# Minibinder design against an Oxalobacteraceae GNAT acetyltransferase

The target is an acetyltransferase (GNAT) family protein from Oxalobacteraceae.

Target sequence: MDLDLQFRLMKAAPTAKVLQAFRQDANMAGIAPPANAADARGRIQWISVELKNRQIGIARLELAAPEFCFVSELMILSAYRGQGIGHWVMKRVEQYCLELGIKRLLLEAGHGTDNFYKSQAFVADPLIPRLLRKEINPFQRKMFSPLFQ

Starting binder: MKEKVEKLYELSNNPEESLEYLMEVRKEYSDDEFEEILIELGEKLEKEDKLEEFGKVLFKSEEGVNPPTSPYGLARYILLYVDSKEEAKEKQ

The predicted pose of the binder on its target:
């Protein structure tokens, strides 16, 4: 998709008002927010998904380099769903993580989203079936990057 | 919380006792508090170069599991693991 989308690294966490609006739109208002106590290493990066200066999506990346990035709060406004934007966002998240040397994406699929992630090569975690994971192969980047040549 | 960290440390070489105690502690604390206990445990183990061994012992790791090897990553994974075990137990 090429509808002038932007993948913006947010300088600060979204305000409570903004996050609540996304959660209400996604029918997640009754679901507990992610735990915050684990930020002792300072690795929470929020993503704003924007269509020409309008924020239409959000995602929370919990970066534990080099082991993994845990993706949560991935929400695209309902008016914009069904256009491949979620897929575009996940490709950009994977690219961002690859640049950071992160080996793995982890997430819990929301109700009815299993096929969305599995079509992008996520597989069930061997110990925790609700958890989907995707290994990020650093050799693919090195094999095809200018530095390898 | 400190006594929980010390007991988890003492049990760290026994996967069955560690998991059982983790599930007991999980019920006593919020997500945030439980993760803080696990991060403190992981940092203690990391200082002694025992963190990776702990993850392998707890998960009885074979090829393909590849548990996280940092205090933060392991704490997050343990929380999810313990909750999945509790859900399975409740469905019996």
């Amino acid at each position: 998709m090429d509808l002038d989308l932007q993948f913006r690294l947010m300088k600060a966490a979204p305000t409570a008002k903004v996050l609540q609006a996304f959660r209400q739109d996604a029918n997640m208002a009754g679901i507990a927010p992610p735990a915050n106590a684990a930020d002792a290493r300072g690795r929470i990066q929020w993503i704003s998904v924007e269509l020409k200066n309008r924020q239409i999506g959000i995602a929370r990346l919990e970066l534990a380099a080099p082991e993994f990035c845990f993706v949560s709060e991935l929400m695209i406004l309902s008016a914009y769903r069904g256009q491949g934007i979620g897929h575009w966002v996940m490709k950009r998240v994977e690219q961002y993580c690859l640049e950071l040397g992160i080996k793995r994406l982890l997430l819990e699929a929301g109700h009815g989203t299993d096929n969305f992630y599995k079509s992008q090569a996520f597989v069930a975690d061997p110990l925790i079936p609700r958890l989907l994971r995707k290994e990020i192969n650093p050799f693919q980047r090195k094999m095809f990057s200018p530095l390898f040549q | 919380m400190k006594e929980k960290v010390e007991k988890l440390y003492e049990l760290s070489n026994n996967p069955e006792e560690s998991l059982e105690y983790l599930m007991e502690v999980r019920k006593e604390y919020s997500d945030d508090e439980f993760e803080e206990i696990l991060i403190e445990l992981g940092e203690k183990l990391e200082k002694e170069d025992k963190l990776e061994e702990f993850g392998k012992v707890l998960f009885k790791s074979e090829e393909g599991v590849n548990p996280p090897t940092s205090p933060y990553g392991l704490a997050r994974y343990i929380l999810l693991y313990v909750d999945s075990k509790e859900e399975a137990k409740e469905k019996q």

All structures and outcomes here are computed predictions, and none comes from an experiment.

## Binder helices 3 and 5

Relative to the reference (the best design so far, initially the starting binder), Y72F with Y77D is predicted to make a much poorer binder. Both tyrosines lie on helix 5, where Y72 hydrogen-bonds to target E62 and Y77 to target D125. Phenylalanine lacks the hydroxyl, and aspartate would bring a negative charge toward D125. The mutant has no reliable pose, so these explanations are inferences. The reference stays.

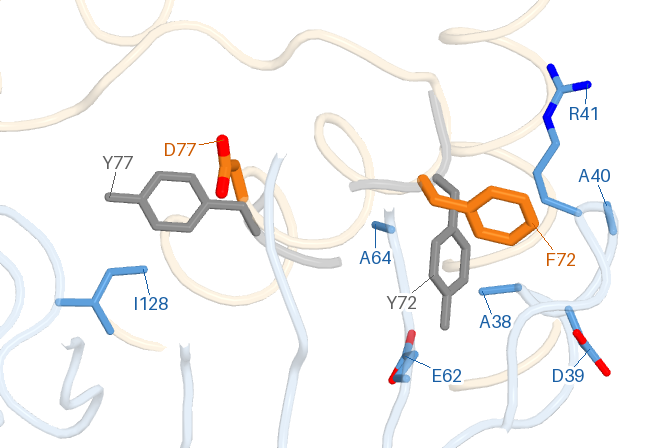
Y72F and Y77D laid onto the earlier pose near target E62, A64 and I128, with old side chains gray, new ones orange and target residues blue. These views use one predicted model apiece and draw its polar contacts as dashes; the text counts only contacts that most of the models share.

Under D31E, D32G, E35Y and R76H, the interface is expected to weaken. In the reference, D32 on helix 3 rests on target A35 and A37 and hydrogen-bonds to the backbone of N36, while R76 on helix 5 forms a salt bridge with target E62. Glycine removes the first side chain, and histidine, short and mostly neutral, is unlikely to replace the second. The model cannot place this mutant with confidence, and it is dropped.

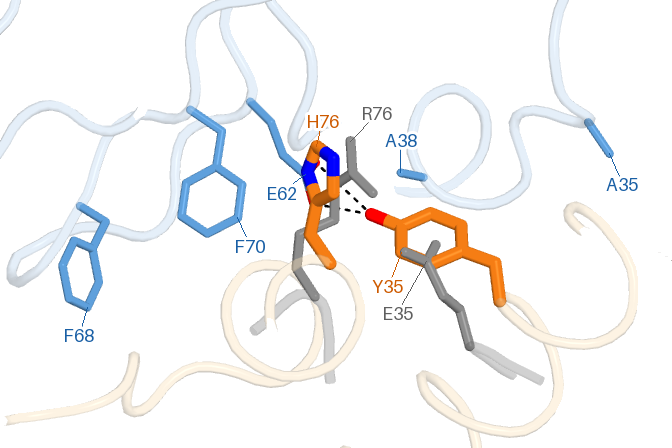
R76H and E35Y, with target A35, A38, E62, F68 and F70.

The affinity of the D32W, T69N mutant probably stays level with the reference. W32 lies across target A35, N36 and A37 without the aspartate's hydrogen bond, and N69 in the binder's loop only brushes target E67, to which threonine was hydrogen-bonded. The loop also loses its backbone bonds to target R104 and R133, while binder Y77 gains packing on target F68 and L106. Packing may be compensating for lost polar contacts. Neither mutation is kept.

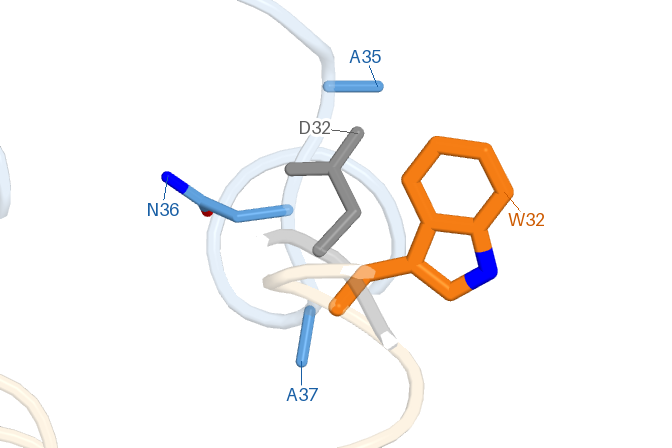
D32W beside target A35, N36 and A37.

## The binder loop and the face of helix 5

Next come N66E, S70T, G73A and L80F, together probably far tighter than the reference. On helix 5, L80 reached only target L131, whereas F80 packs against target F70, I128 and L131. The methyl of A73 meets target E67 and F68, which glycine left largely uncovered, and binder Y77 gains target F68 and L106. In the loop, T70 makes as little contact as serine did, and the backbone bonds to target R104 and R133 disappear. Fuller burial of the target's hydrophobic patch plausibly outweighs those losses, although no mutation can be credited individually. All four carry into the new reference.

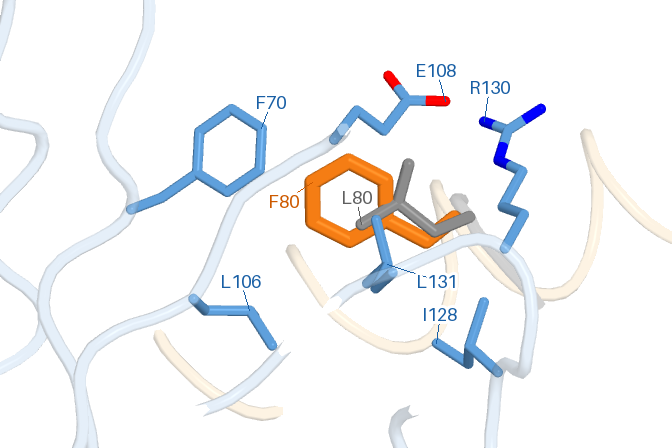
L80F among target F70, L106, I128 and L131.

Consider P68Y, T69Y, Y72D and F80Y. Relative to the reference, predicted affinity is sharply lowered. D72 forms salt bridges with target R41 and R43, but gives up the tyrosine's packing on target A64 and its hydrogen bond to target E62. Y69 loses threonine's side-chain bond to target E67, and Y80 brings a hydroxyl to a largely hydrophobic site. Although Y68 adds packing, binder Y77 loses target F68 and L106, and binder E36 loses its salt bridge with target R41. The new charge pairs apparently cannot pay for the disruption, and the reference holds.

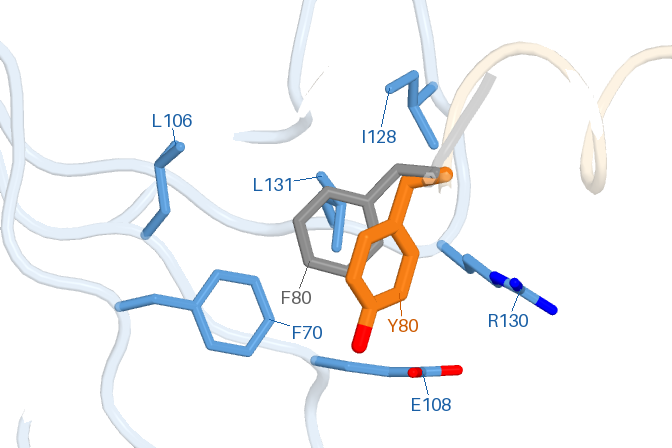
F80Y with target F70, I128, R130 and L131.

Judged against the reference, D32N with E87T confers no appreciable change in predicted binding. N32 loses the hydrogen bond to the backbone of target A37, and T87 on helix 5 loses the salt bridge with target R130. Both interactions seem dispensable, perhaps because water competes well for polar groups at the rim of an interface. The reference is retained.

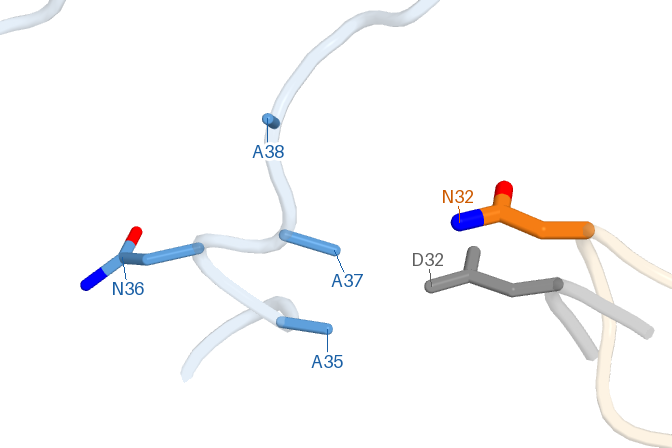
D32N near target A35, N36, A37 and A38.

Relative to the reference, Y77L with E87D makes a much poorer binder in the model. Y77 spans target F68, L106, L127 and I128 and hydrogen-bonds to target D125, whereas leucine keeps only F68. D87 preserves the salt bridge with target R130, which the previous mutant could do without anyway. That points to position 77, where hydrophobicity seems insufficient without the ring's reach and hydroxyl. The pair is discarded.

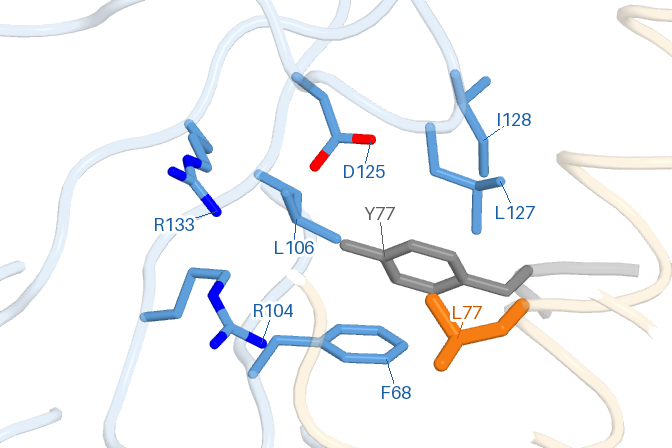
Y77L with target F68, L106, D125, L127 and I128.

Under I39L, F59Y, T70E and A73G, the modelled interface becomes much weaker. G73 gives up the methyl's packing on target E67 and F68, and Y59 on helix 4 keeps target L127 but loses I128. L39 still rests on target R41, and E70 picks up target P66 and E67. The whole pose shifts, parting binder V65 from target P126 and L127, and binder F80 from target I128. Poorer seating on this hydrophobic target loop may explain the result. Nothing carries forward.

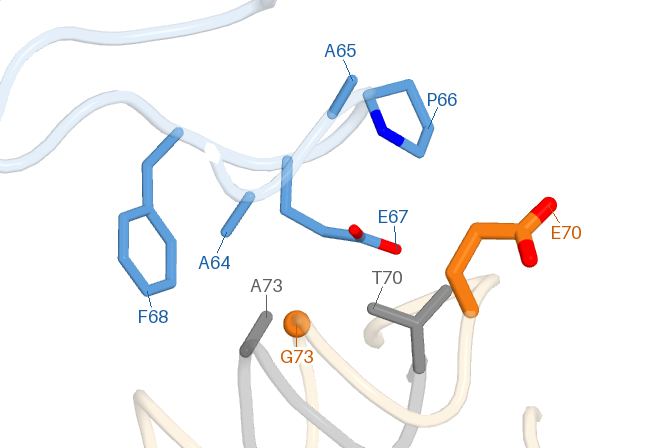
A73G and T70E beside target A64, P66, E67 and F68.

## Around target E62 and R41

The affinity of the D31E, E36L, E66D, R76Y mutant probably sinks far below the reference. E31 and D66 behave much like the residues they replace. L36 on helix 3, however, cannot keep the salt bridge with target R41. Y76 hydrogen-bonds to target E62 and packs on target F68 and F70, but lacks arginine's charge. Losing these charge pairs is the likeliest cause, and the reference remains.

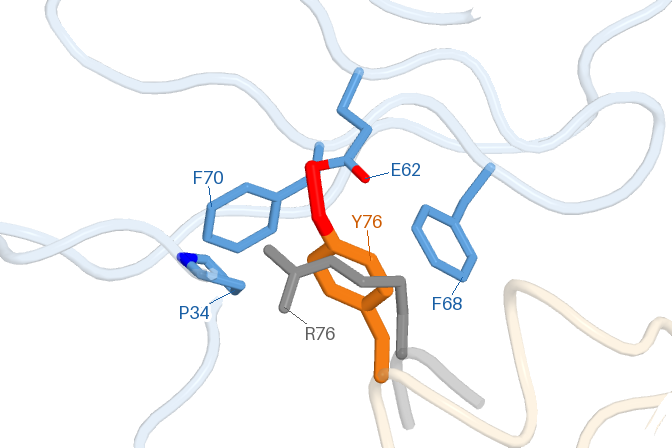
R76Y with target E62, F68 and F70.

E66L with Y72L is probably far looser than the reference. Binder E66 only grazed target L127, so little visible contact is lost there. L72 keeps target R43 but loses the packing on target E62 and A64, along with the hydrogen bond to E62. As at position 77, leucine seems unable to stand in for a tyrosine that both packs and bonds. The mutant is set aside.

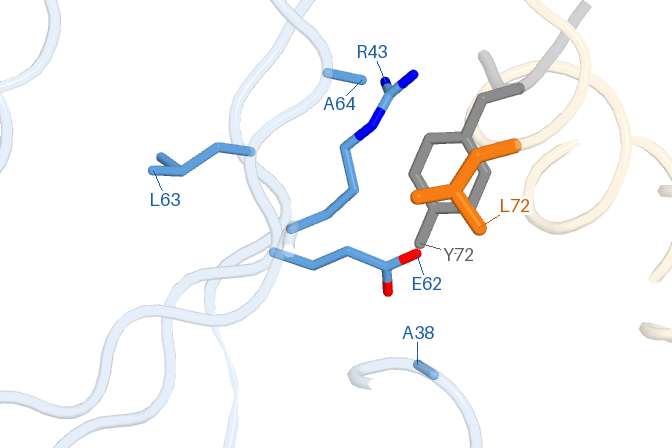
Y72L near target R43, E62 and A64.

Consider D32E, A73G, F80V and K89L. Predicted affinity is lowered relative to the reference. V80 still touches target I128 and L131 but falls short of target F70, and G73 again loses its packing on target E67 and F68. E32 has no lasting target contact, nor does position 89 before or after. The smaller side chains at 73 and 80 probably leave the hydrophobic patch underfilled. The reference is unchanged.

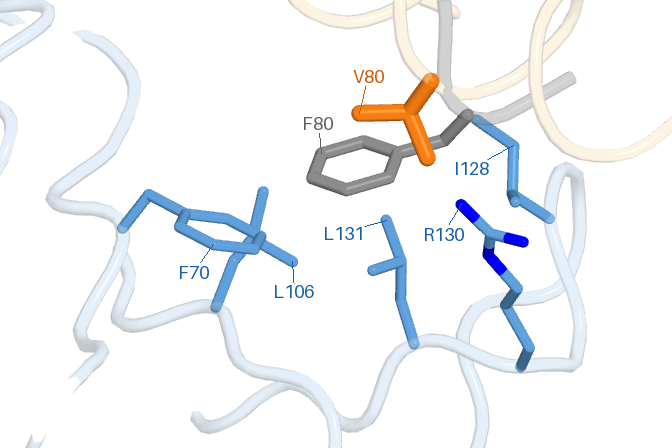
F80V with target F70, I128 and L131.

Judged against the reference, E35L with E62I confers improved predicted binding. Binder E35 on helix 3 sat close to target E62, placing two negative charges together. Leucine removes that repulsion and packs on target A37. The binder's own position 62, in a loop, has no persistent target contact as either glutamate or isoleucine. The contacts therefore suggest E35L as the cause, though it is not tested alone. Both mutations enter the new reference.

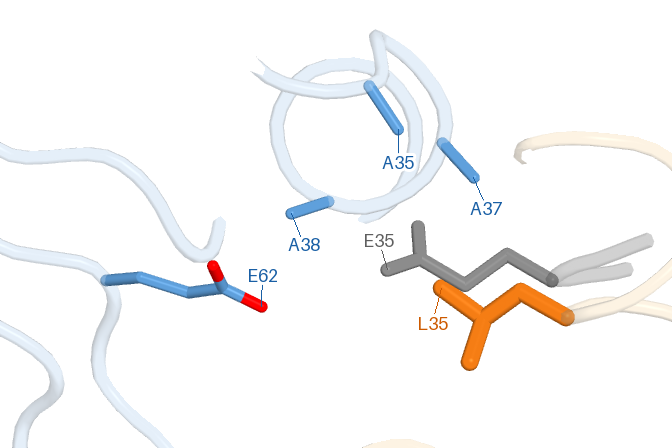
E35L with target A35, A37, A38 and E62.

## The rim and the polar contacts of helix 5

Relative to the reference, E52K with A88K is predicted to make a much poorer binder. Neither original residue, on helices 4 and 5 respectively, holds a contact with the target. K52 merely skims target E67, and K88 stays clear. Elsewhere, binder Y72 loses target R41 and binder E87 loses its salt bridge with target R130. These small changes do not explain so large a drop. The pair is not kept.

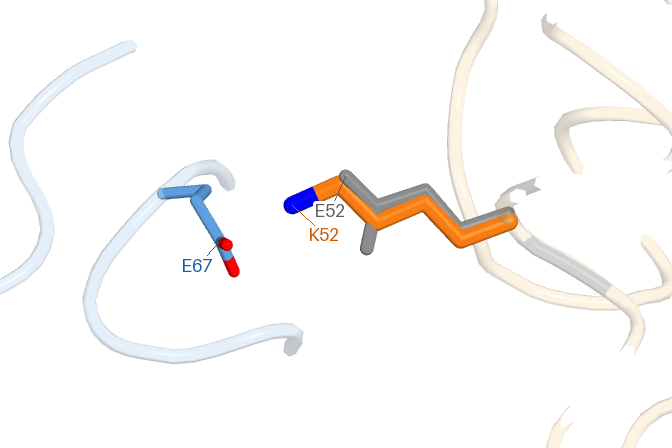
E52K near target E67, with the old binder laid onto the new pose.

Under D32L and R76Y, the interface is expected to become much weaker. L32 keeps only target A37, losing the aspartate's wider packing and its bonds to the backbone of target N36 and A37. Y76 again replaces the salt bridge with target E62 by a hydrogen bond, and here also loses target F68. New polar contacts from binder E43 and T70 do not rescue it. Since earlier mutants tolerated changes at 32, the arginine is the stronger suspect. The reference stands.

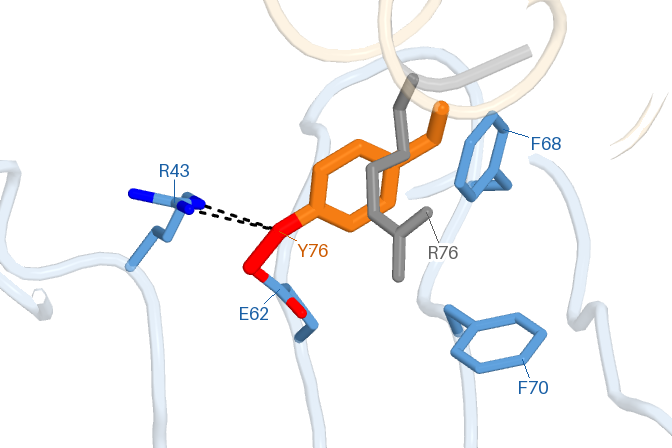
R76Y with target R43, E62, F68 and F70.

The affinity of the S61K, P68K, T69R, R76H mutant probably falls far below the reference. Binder P68 and T69 had held target E67 through packing and hydrogen bonds, and R76 had paired with target E62. No trustworthy pose emerges, so the new contacts are unknown. Histidine may again fail to replace arginine, and losing the proline may loosen the loop. None of the mutations is retained.

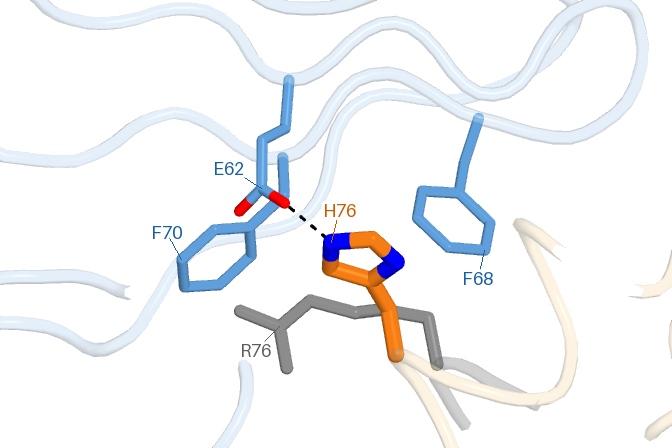
R76H beside target E62, F68 and F70.

L35G with Y72F is probably much looser than the reference. G35 gives up leucine's packing on target A37, and glycine may also destabilize helix 3. F72 keeps target R43 but loses target R41, A64 and the hydrogen bond to target E62. Every replacement of Y72 so far lacks that bond, suggesting that the hydroxyl helps position the ring, although L35G may share the blame here. The reference is kept.

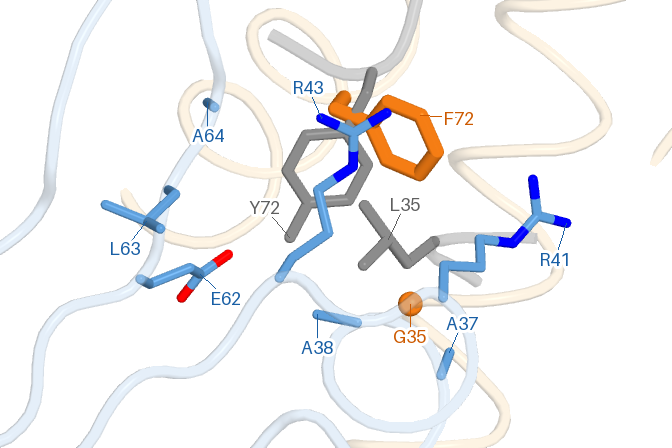
Y72F and L35G with target A37, R41, R43, E62 and A64.

Consider D31E, D32R, Y72Q and A73P. Against the reference, modelled affinity is greatly lowered. E31 and R32 make only glancing contact with the target around A37 and A38. Q72 hydrogen-bonds to the backbone of target G42 in place of E62 and loses target A64. P73 still packs on target E67 and F68, but proline lacks a backbone NH and may distort helix 5. Binder R76 also loses packing on target E62, and binder E36 its salt bridge with target R41. The mutant is dropped.

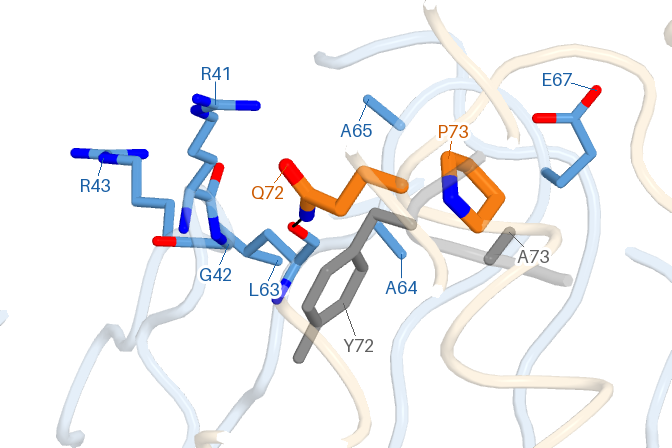
Y72Q and A73P with target R41, G42, A64 and E67.

Judged against the reference, I39W, A73I, Y77M and F80Y confer greatly diminished predicted binding. The model finds no dependable pose, so any cause is inferred from the old contacts. Isoleucine may crowd the space that A73 fills against target E67 and F68, and methionine lacks the ring and hydroxyl that Y77 offers around target D125. Y80 adds polarity beside target F70, while W39 adds bulk at target R41. The reference stays.

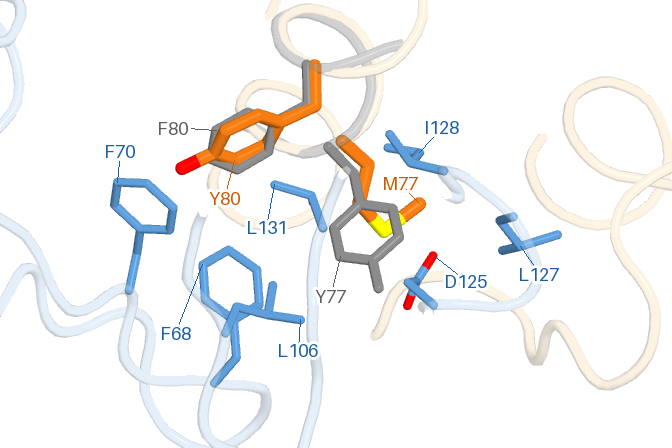
F80Y and Y77M laid onto the earlier pose, with target F68, F70, D125, I128 and L131.

## The resulting design

The best design overall carries E35L, E62I, N66E, S70T, G73A and L80F. It is predicted to bind far better than the starting binder, with a confidently modelled interface.

Final binder: MKEKVEKLYELSNNPEESLEYLMEVRKEYSDDEFLEILIELGEKLEKEDKLEEFGKVLFKSIEGVEPPTTPYALARYILFYVDSKEEAKEKQ

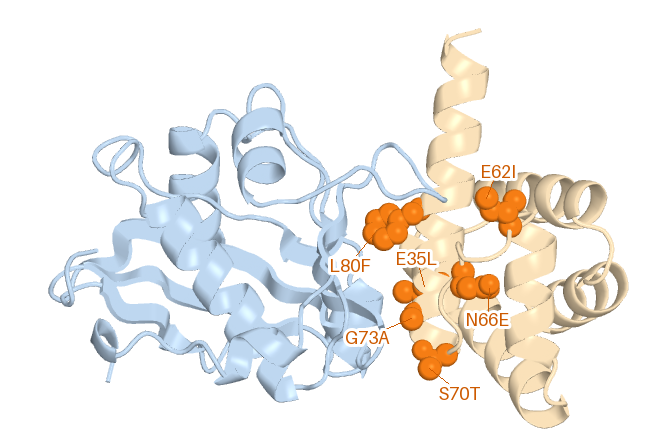
The final complex, with the target pale blue, the binder pale orange and side chains that differ from the start as orange spheres.

## What this target wants

The predictions favor a binder whose helix 5 carries the interface, covering the target's strand residues F68, F70 and L106 and its loop from D125 to L131. Because mutations always come in groups, the preferences at single positions are inferred. Binder positions 72 and 77 favor tyrosine, which packs broadly while hydrogen-bonding to target E62 and D125 respectively. Position 76 favors arginine, paired with target E62. Position 73 suits a small alanine, and position 80 a phenylalanine that reaches target F70, I128 and L131.

On helix 3, the predictions favor leucine at 35 over an acid near target E62, and they lean toward keeping glutamate at 36 opposite target R41. Position 32 accepts some variation, and the salt bridge from position 87 appears optional.

The changes to avoid are replacing either of those tyrosines or R76, putting glycine, proline or a bulky residue at 73, and shrinking F80 or giving it a hydroxyl. In these models, new salt bridges do not make up for disturbing the fit of helix 5.